# Reading a protease surface one side chain at a time

Let us begin with the surface our binder covers. It has a greasy side and a charged side. A loop leads into an exposed helix, and beside that helix lie a second short helical stretch and a strand. Isoleucine and leucine side chains offer apolar ground, a tyrosine and a tryptophan sit in the loops, and lysine, arginine, aspartate and glutamate supply charge around them.

This surface belongs to the target, a ubiquitin-like protease family domain from Aphidini, the aphids. The binder is a minibinder of 65 residues, built from helices. The structures are models, and every verdict on binding here rests on computed interface scores, not on laboratory measurements.

Target sequence: MDISNQNQQYYLNDAVINDYMQLINTHYGSDVYVFDTFFYLNLCARGFDSVKRWARKIDLFSKKKLMFPINLKSISHWVLVCADLETKELKYLDSLHGYNINVQLKLFEYLRKIHMERVGTPFCTDQWNLKQLDNTLVPKQSNGYDCGVFVCTFAEYLARSATFNFAQSNMQWFRNLITYELHKHKIVPVDVDGDEIESFIRNVLNGQ

Starting binder sequence: MSKEVYEFILKIAKKSKNIDEYSKFFYKELKKLSPEKKSLILDEYGESIDEIWDAAIKLVKEFNK

Structure prediction before any mutation:
Amino acid sequence: MDISNQNQQYYLNDAVINDYMQLINTHYGSDVYVFDTFFYLNLCARGFDSVKRWARKIDLFSKKKLMFPINLKSISHWVLVCADLETKELKYLDSLHGYNINVQLKLFEYLRKIHMERVGTPFCTDQWNLKQLDNTLVPKQSNGYDCGVFVCTFAEYLARSATFNFAQSNMQWFRNLITYELHKHKIVPVDVDGDEIESFIRNVLNGQ
Amino acid sequence: MSKEVYEFILKIAKKSKNIDEYSKFFYKELKKLSPEKKSLILDEYGESIDEIWDAAIKLVKEFNK
Repeated sequence: MDISNQNQQYYLNDAVINDYMQLINTHYGSDVYVFDTFFYLNLCARGFDSVKRWARKIDLFSKKKLMFPINLKSISHWVLVCADLETKELKYLDSLHGYNINVQLKLFEYLRKIHMERVGTPFCTDQWNLKQLDNTLVPKQSNGYDCGVFVCTFAEYLARSATFNFAQSNMQWFRNLITYELHKHKIVPVDVDGDEIESFIRNVLNGQ
Repeated sequence: MSKEVYEFILKIAKKSKNIDEYSKFFYKELKKLSPEKKSLILDEYGESIDEIWDAAIKLVKEFNK
């Protein structure tokens, strides 16, 4: 089996990521809303009108955070964009430490338009900051297949306002935890120091 | 595309080796703007995002021939 086949075997597809983001919405929904992976594809291909009814039952601007899992199709890579409505920051989170201002600009324009559509007042553009976090604050991926695990973990940490305390070395344990959480249909929040993450996750998996 | 948006992307493209670096410097230059200038740039950007992005790609390529 060559490396490319092995990468495909471990690469999280959009269905798994969407299922996990639904668990986040269920568990943290008073604070956050996470869009599914098809939202951005539709926005890019068909424009705002194609998505203006998306999540219409959700009071989007009552949330602390809105999150967008994004597949960069040209390189088969998952990233996360987080709109922090409390700090007015639109954050681009990439475990490969890349940059893509175009993704953020498209999502910012969506926020401007959906705010007028749902709230009926102008979006406060002058108060918002489009942001790439300092690379020292964003855990870095060192293989070709863990980007989906990083995105799911970024989203879960952000949903509970936790500081990132994990690294590539933890991704196998988070992959196992995500699998467990999907089978149990519930989130088990990781709230430990980075030195203890592997022990905590191992105890959860073994005790269940 | 307005003169202000064009001058903004031109300034960034001149110092960028590729489109990834362009995005990195875009964040830095946007951060330097006054709130009024930032709002102006982002408002005009919102009307033509793909066209301005394509122009930025072409400019970055031109400066790195």

In the starting model, binder helix 2 lies over target residues Tyr99 to Ile101 and reaches Leu130. Helix 3 faces the stretch from Thr125 to Trp128, with Arg112 close by. Helix 4 covers Asn102, Lys106 and Glu109. Each trial makes one mutation in the best design so far, which I call the reference.

## Trial 1: K38H

We start on binder helix 3. Lys38 hydrogen-bonds to the backbone of target residues Asp126 and Trp128, and its chain lies against Asp126. The mutation puts histidine there.

By the score, the histidine variant is inferior, so the starting design remains the reference. His38 only grazes Thr125, Asp126 and Trp128, and the backbone hydrogen bonds are gone. A likely reason is that histidine is shorter than lysine and usually carries little positive charge, which suits a site beside an aspartate less well.

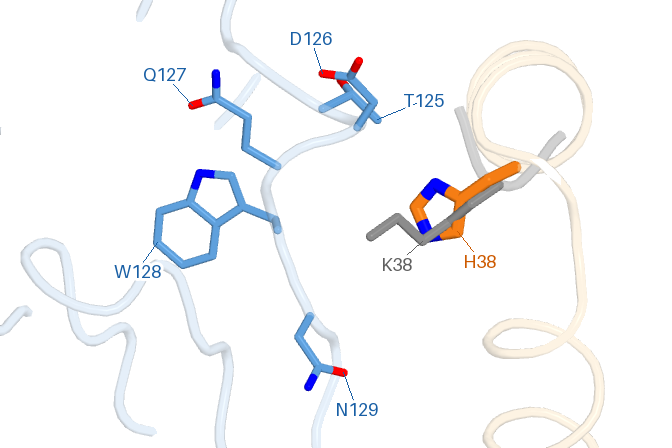
Close-up of K38H with target residues Thr125 to Asn129; the old side chain is gray, the new one orange and the target blue. Dashes in these pictures mark polar contacts in a single prediction; a bond that most other predictions lack is treated as absent in the text.

## Trial 2: D43E

Further along helix 3, Asp43 forms a salt bridge with the target's Arg112. Glutamate keeps the negative charge and adds one carbon of length.

The modelled interaction gets stronger, and D43E becomes the new reference. Glu43 rests against Arg112 and also hydrogen-bonds to Thr125, while the neighbouring binder residue Ser39 gains contact with Thr125. Asp20, on helix 2, loses its contacts with Tyr99, so the change is not all gain. The extra length probably lets one acidic side chain serve both Arg112 and Thr125.

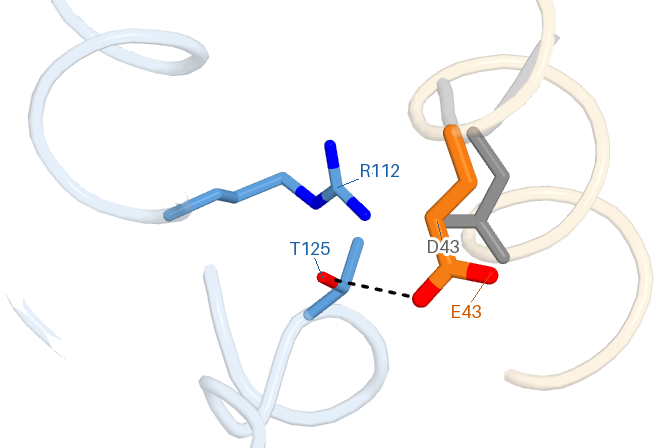
Close-up of D43E with target residues Arg112 and Thr125.

## Trial 3: W53R

Now to helix 4. In the reference, Trp53 spreads its large aromatic ring over the target's Ile101 and Asn102. The mutation brings in arginine, which is long and charged.

Predicted affinity is far lower, and the reference is unchanged. Arg53 still meets Asn102 but no longer covers Ile101, and binder residue Leu30 loses Leu130. The likely cost is the swap of a broad apolar surface for a charged group beside an isoleucine.

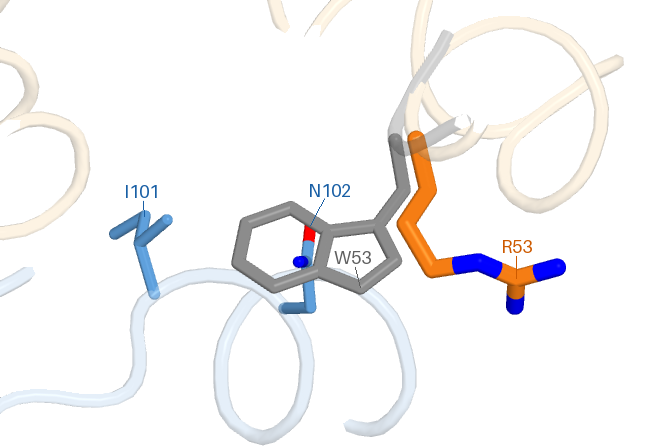
Close-up of W53R with target residues Ile101 and Asn102.

## Trial 4: K38R

Back to Lys38. In the current reference it hydrogen-bonds to the backbone of Asp126 and Trp128, and to Asn129 as well. Arginine keeps the positive charge but carries a bulkier, flatter head.

This mutation is predicted to be harmful, and we keep the reference. Arg38 has only slight contact with Asp126, Trp128 and Asn129, and Glu43 loses its hydrogen bond to Thr125. Set beside the histidine result, this suggests that positive charge alone does not satisfy the site; the slimmer lysine seems to fit better.

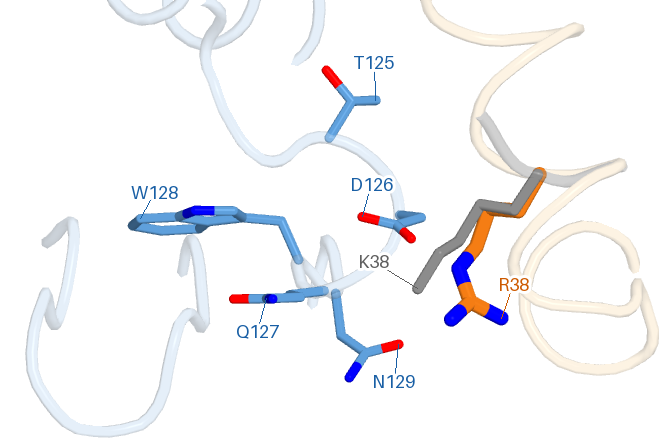
Close-up of K38R with target residues Thr125 to Asn129.

## Trial 5: F26R

Phe26 sits in the middle of helix 2, its ring against the target's Ile101 and Leu105. The mutation replaces that ring with a charged arginine.

The variant is inferior by a wide margin, and the reference stands. The model no longer places the binder on the target with any certainty, so there are no new contacts to read. A charged side chain facing two apolar ones is a plausible cause.

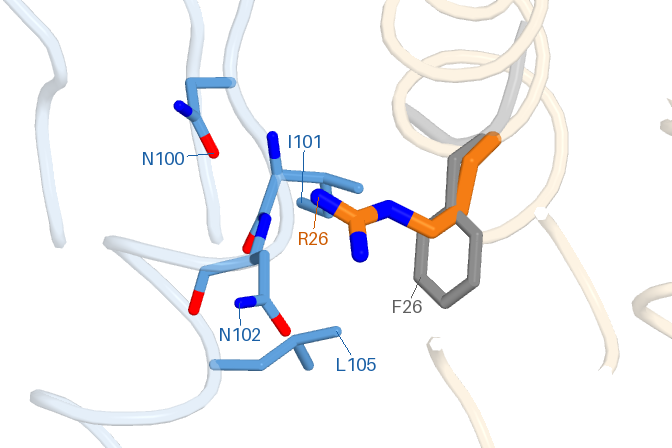
Close-up of F26R, with the variant laid onto the earlier design's pose, and target residues Asn100, Ile101, Asn102 and Leu105.

## Trial 6: W53N

We return to Trp53, which covers Ile101 and Asn102. This time the replacement is asparagine, small, polar and uncharged.

The modelled interaction gets weaker, and the design is not carried forward. Asn53 has only a light touch on Asn102 and nothing on Ile101. Both replacements tried here give up the aromatic surface over Ile101, which probably matters. Size alone does not explain the ranking, though, since the larger arginine fares worse than asparagine.

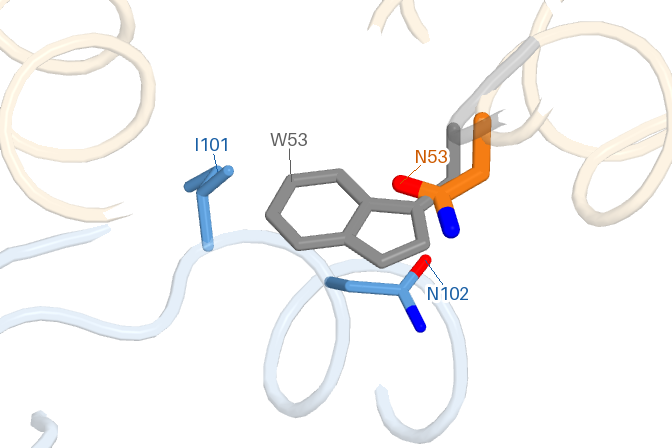
Close-up of W53N with target residues Ile101 and Asn102.

## Trial 7: Y27L

Tyr27, on helix 2, is the busiest residue in the interface. It contacts Tyr99, Ile101, Gln104, Leu130, Lys131 and Gln132, and hydrogen-bonds to Gln104. Leucine is smaller, purely apolar and unable to make that hydrogen bond.

Leucine is superior by the score, and Y27L joins D43E in the reference. Leu27 keeps only Tyr99, Ile101 and Leu130. Elsewhere, binder residue Tyr22 gains Ile101, and Ile49 loses Leu105. A list of contacts would not predict this result. One possible reading is that an apolar side chain suits Ile101 and Leu130 without a hydroxyl to accommodate.

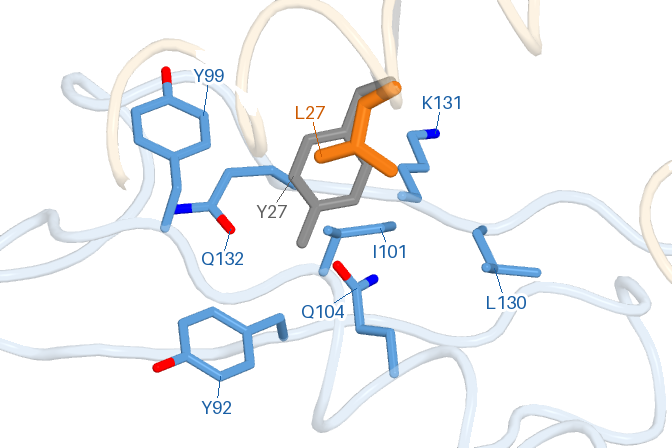
Close-up of Y27L with target residues Tyr92, Tyr99, Ile101, Gln104, Leu130, Lys131 and Gln132.

## Trial 8: I49T

On helix 4, Ile49 lies against the target's Lys106 and Glu109, touching the carbon-rich parts of two charged residues. Threonine has a similar branched shape, but is smaller and carries a hydroxyl.

Predicted affinity is lower, and the reference holds. Thr49 keeps Lys106 and loses Glu109. The smaller, more polar side chain probably offers less apolar surface to its neighbours.

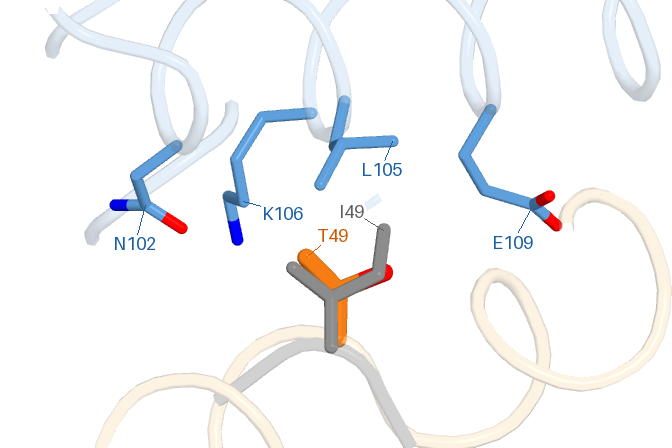
Close-up of I49T with target residues Asn102, Leu105, Lys106 and Glu109.

## Trial 9: E43Q

Glu43 is now part of the reference, resting on Arg112 and Thr125 with a hydrogen bond to Thr125. Glutamine has nearly the same size and shape, without the negative charge.

The change is predicted to be harmful, so glutamate stays. Gln43 barely reaches Arg112, and Thr125 is lost. On helix 2, Ser23 gains a hydrogen bond to the backbone of Tyr99, while Leu27 trades Ile101 for Lys131. Losing the negative charge opposite an arginine is the simplest explanation.

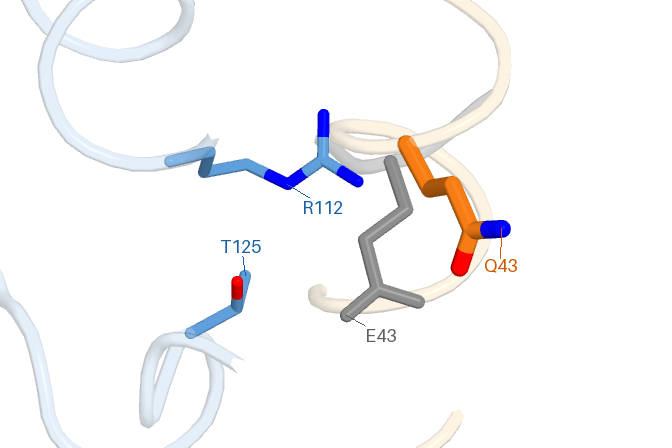
Close-up of E43Q with target residues Arg112 and Thr125.

## Trial 10: E43D

At the same position, aspartate keeps the charge and gives up the length. This restores the starting residue, now with Leu27 in the background. Glu43 still has its contacts with Arg112 and Thr125 to lose.

The score puts this variant far below the reference, which is retained. Asp43 does form a salt bridge with Arg112, but Thr125 is out of contact. Leu30 loses Leu130, Lys38 loses its hydrogen bond to the backbone of Asp126, and Leu27 again swaps Ile101 for Lys131. Charge without reach appears insufficient here.

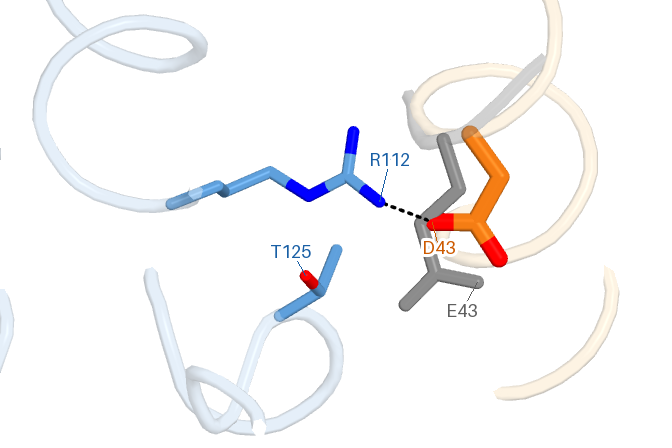
Close-up of E43D with target residues Arg112 and Thr125.

## Trial 11: K24V

Lys24, on helix 2, lays its chain along the target's Tyr99. Valine is shorter, apolar and uncharged.

By the score, valine is inferior, and Lys24 is kept. Val24 still contacts Tyr99, so the local picture hardly changes. Ser23 gains a hydrogen bond to the backbone of Tyr99, and Leu27 moves from Ile101 to Lys131. These contacts do not clearly explain the drop; the lost length or charge may contribute.

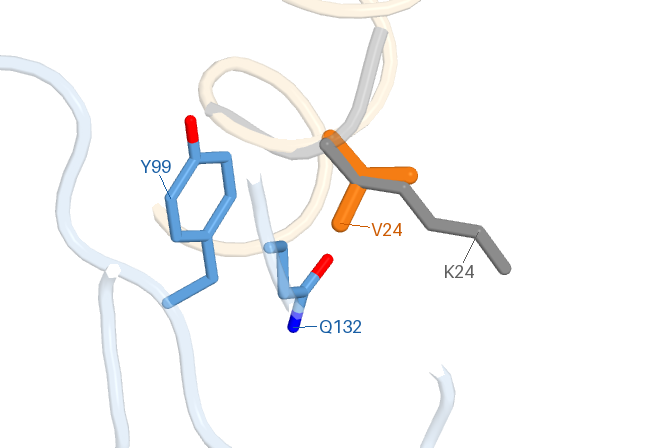
Close-up of K24V with target residues Tyr99 and Gln132.

## Trial 12: F26M

Phe26 again, over Ile101 and Leu105. Methionine is also apolar and roughly as long, but flexible and without a ring.

The modelled interaction gets much weaker, and the reference does not move. Met26 touches the same two target residues. Around it, Tyr22 and Leu27 lose Ile101, and Leu30 loses Leu130, while Leu27 picks up Lys131. Being apolar is evidently not enough for the model; the rigid aromatic ring may help hold this region together.

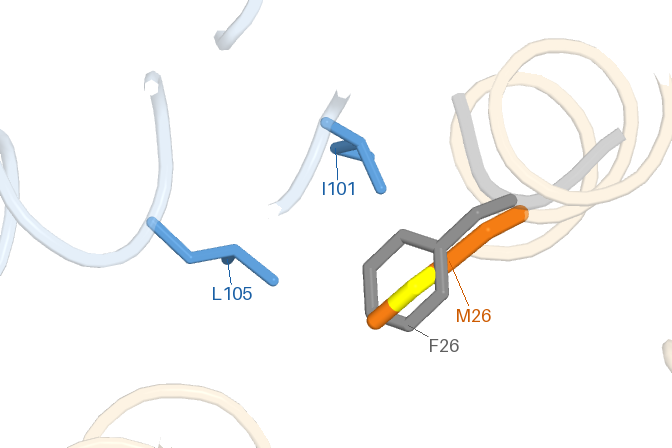
Close-up of F26M with target residues Ile101 and Leu105.

## Trial 13: E43M

Position 43 once more, where Glu43 meets Arg112 and Thr125. Methionine offers comparable length with neither charge nor a hydrogen-bonding group at its tip.

Predicted affinity falls, and glutamate remains in the reference. Met43 only brushes Arg112 and loses Thr125, despite a new hydrogen bond from Ser23 to the backbone of Tyr99 and a new Leu27 contact with Lys131. Length without charge seems to be a poor match for an arginine.

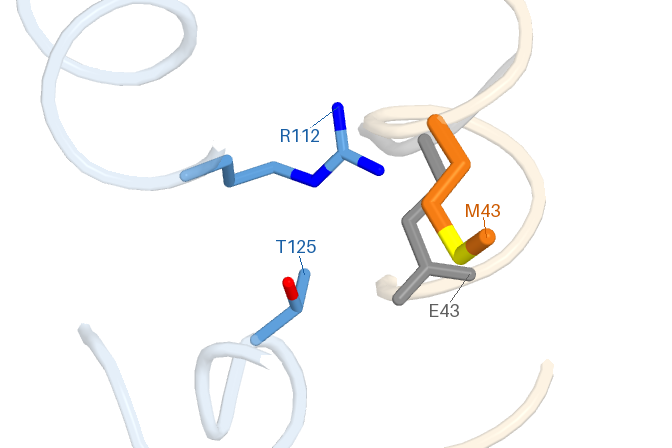
Close-up of E43M with target residues Arg112 and Thr125.

## Trial 14: F26D

Here Phe26, over Ile101 and Leu105, gives way to aspartate, which is short and negatively charged.

The mutation is predicted to be severely harmful, and it is dropped. The model finds no dependable placement for the binder, so we cannot describe new contacts. A small charged group is a poor substitute for an aromatic ring on an apolar patch.

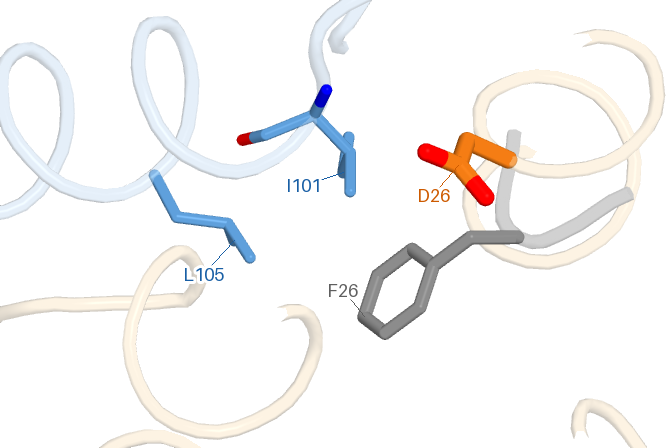
Close-up of F26D, with the variant laid onto the earlier design's pose, and target residues Ile101 and Leu105.

## Trial 15: D20T

Asp20 sits on helix 2 at the edge of the interface, with only a faint contact to Tyr99 in the reference. Threonine removes its charge and keeps a small polar side chain.

Threonine scores lower than aspartate, and the reference is unaltered. Thr20 touches Tyr99 just as lightly. Ser23 gains its hydrogen bond to the backbone of Tyr99, and Leu27 exchanges Ile101 for Lys131. The direct contacts leave the result largely unexplained.

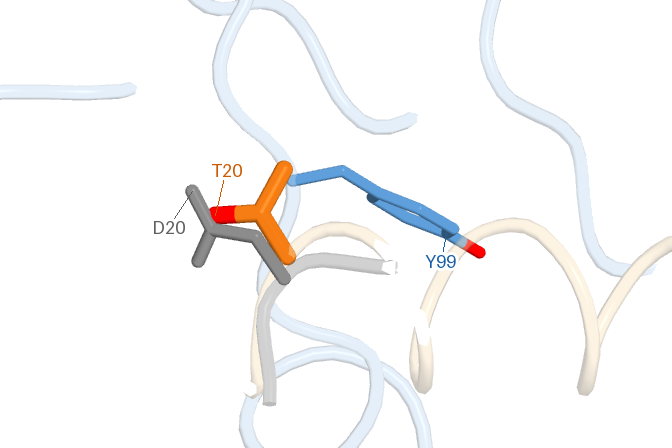
Close-up of D20T with target residue Tyr99.

## Trial 16: I49H

At Ile49, beside Lys106 and Glu109, the mutation now introduces histidine, a polar ring that can hydrogen-bond.

The variant is far inferior by the score, and isoleucine stays. Yet His49 hydrogen-bonds to Asn102 and contacts Asn102, Leu105 and Lys106, losing only Glu109. More contacts do not bring a better prediction. As with threonine, the added polarity may be what costs.

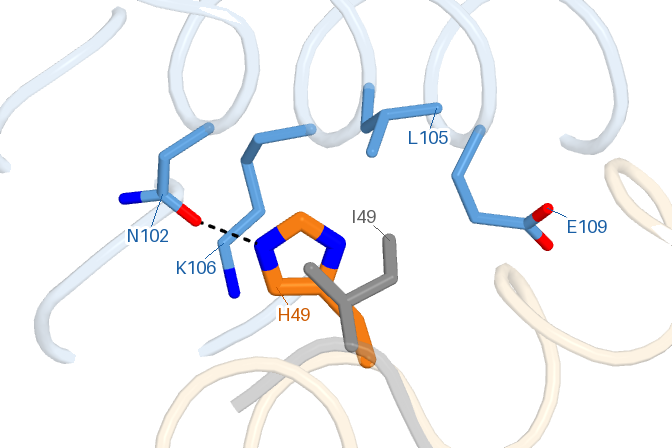
Close-up of I49H with target residues Asn102, Leu105, Lys106 and Glu109.

## Trial 17: F26I

Phe26 contacts Ile101 and Leu105. Isoleucine is thoroughly apolar, but smaller and branched, with no ring.

Predicted affinity is much lower, and phenylalanine is retained. The binder's placement becomes uncertain, leaving no contacts to interpret. This fits the methionine result: an apolar side chain without the aromatic ring does not appear to fill the role.

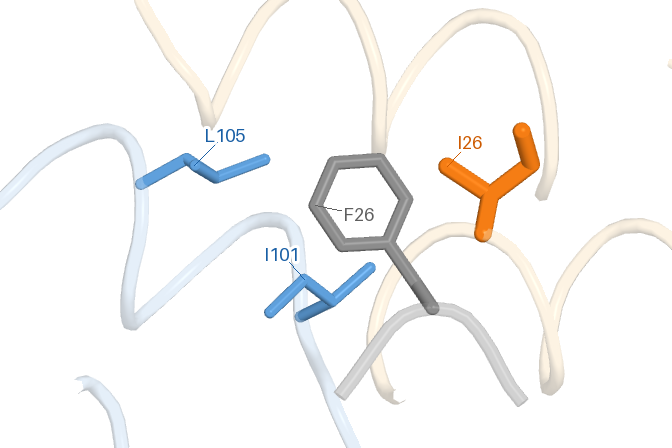
Close-up of F26I, with the variant laid onto the earlier design's pose, and target residues Ile101 and Leu105.

## Trial 18: L30F

Leu30, near the end of helix 2, rests on the target's Leu130. Phenylalanine is also apolar, but considerably larger.

The modelled interaction gets far weaker, and the reference is kept. Phe30 settles on no target residue, and the whole binder shifts. Leu27 loses Tyr99, and Lys38 loses its contacts with Asp126. The added bulk probably does not fit where leucine does.

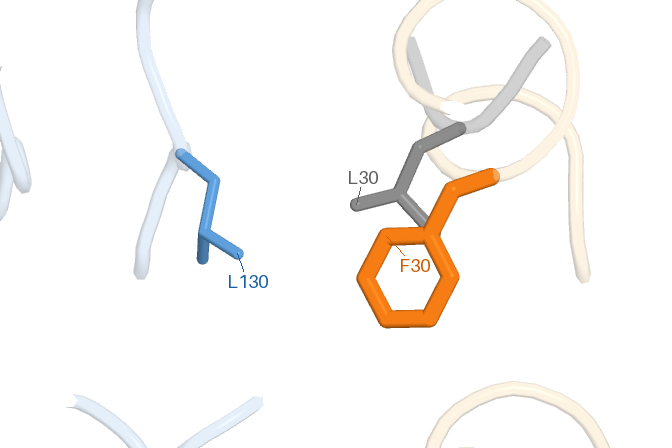
Close-up of L30F with target residue Leu130.

## The design we end with

The best design carries two mutations, D43E and Y27L. It is predicted to be far superior to the start, with a confidently modelled interface.

Final binder sequence: MSKEVYEFILKIAKKSKNIDEYSKFFLKELKKLSPEKKSLILEEYGESIDEIWDAAIKLVKEFNK

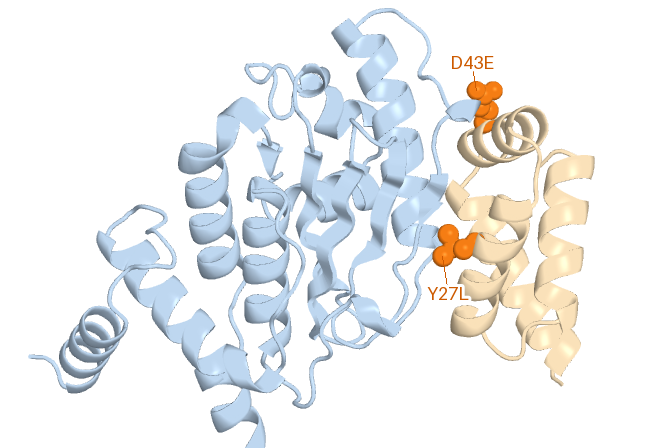
The whole final complex, target pale blue and binder pale orange, with the side chains that differ from the start as orange spheres.

## What this target wants from a binder

The predictions favor an apolar centre on helix 2. Position 26 wants phenylalanine over Ile101 and Leu105: charged replacements and ringless apolar ones all fare far worse. Position 27 favors leucine over tyrosine, and position 30 favors leucine over phenylalanine, near Leu130.

On helix 4, they favor tryptophan at position 53, over Ile101 and Asn102, and isoleucine at position 49, beside Lys106 and Glu109. Polar replacements at either are best avoided.

On helix 3, they favor glutamate at position 43, where negative charge and length appear to be needed together for Arg112 and Thr125. Lysine at position 38 suits the backbone around Asp126 and Trp128 better than histidine or arginine does.

At the edge, Lys24 and Asp20 are each preferred to the one alternative tried, for reasons the contacts leave open. Ser23, Leu42 and Asp50, which pairs with Lys106, also line the interface, but they are untested here. Finally, counting contacts is a poor guide on its own: Y27L loses several and is predicted to help, while I49H gains some and is predicted to harm.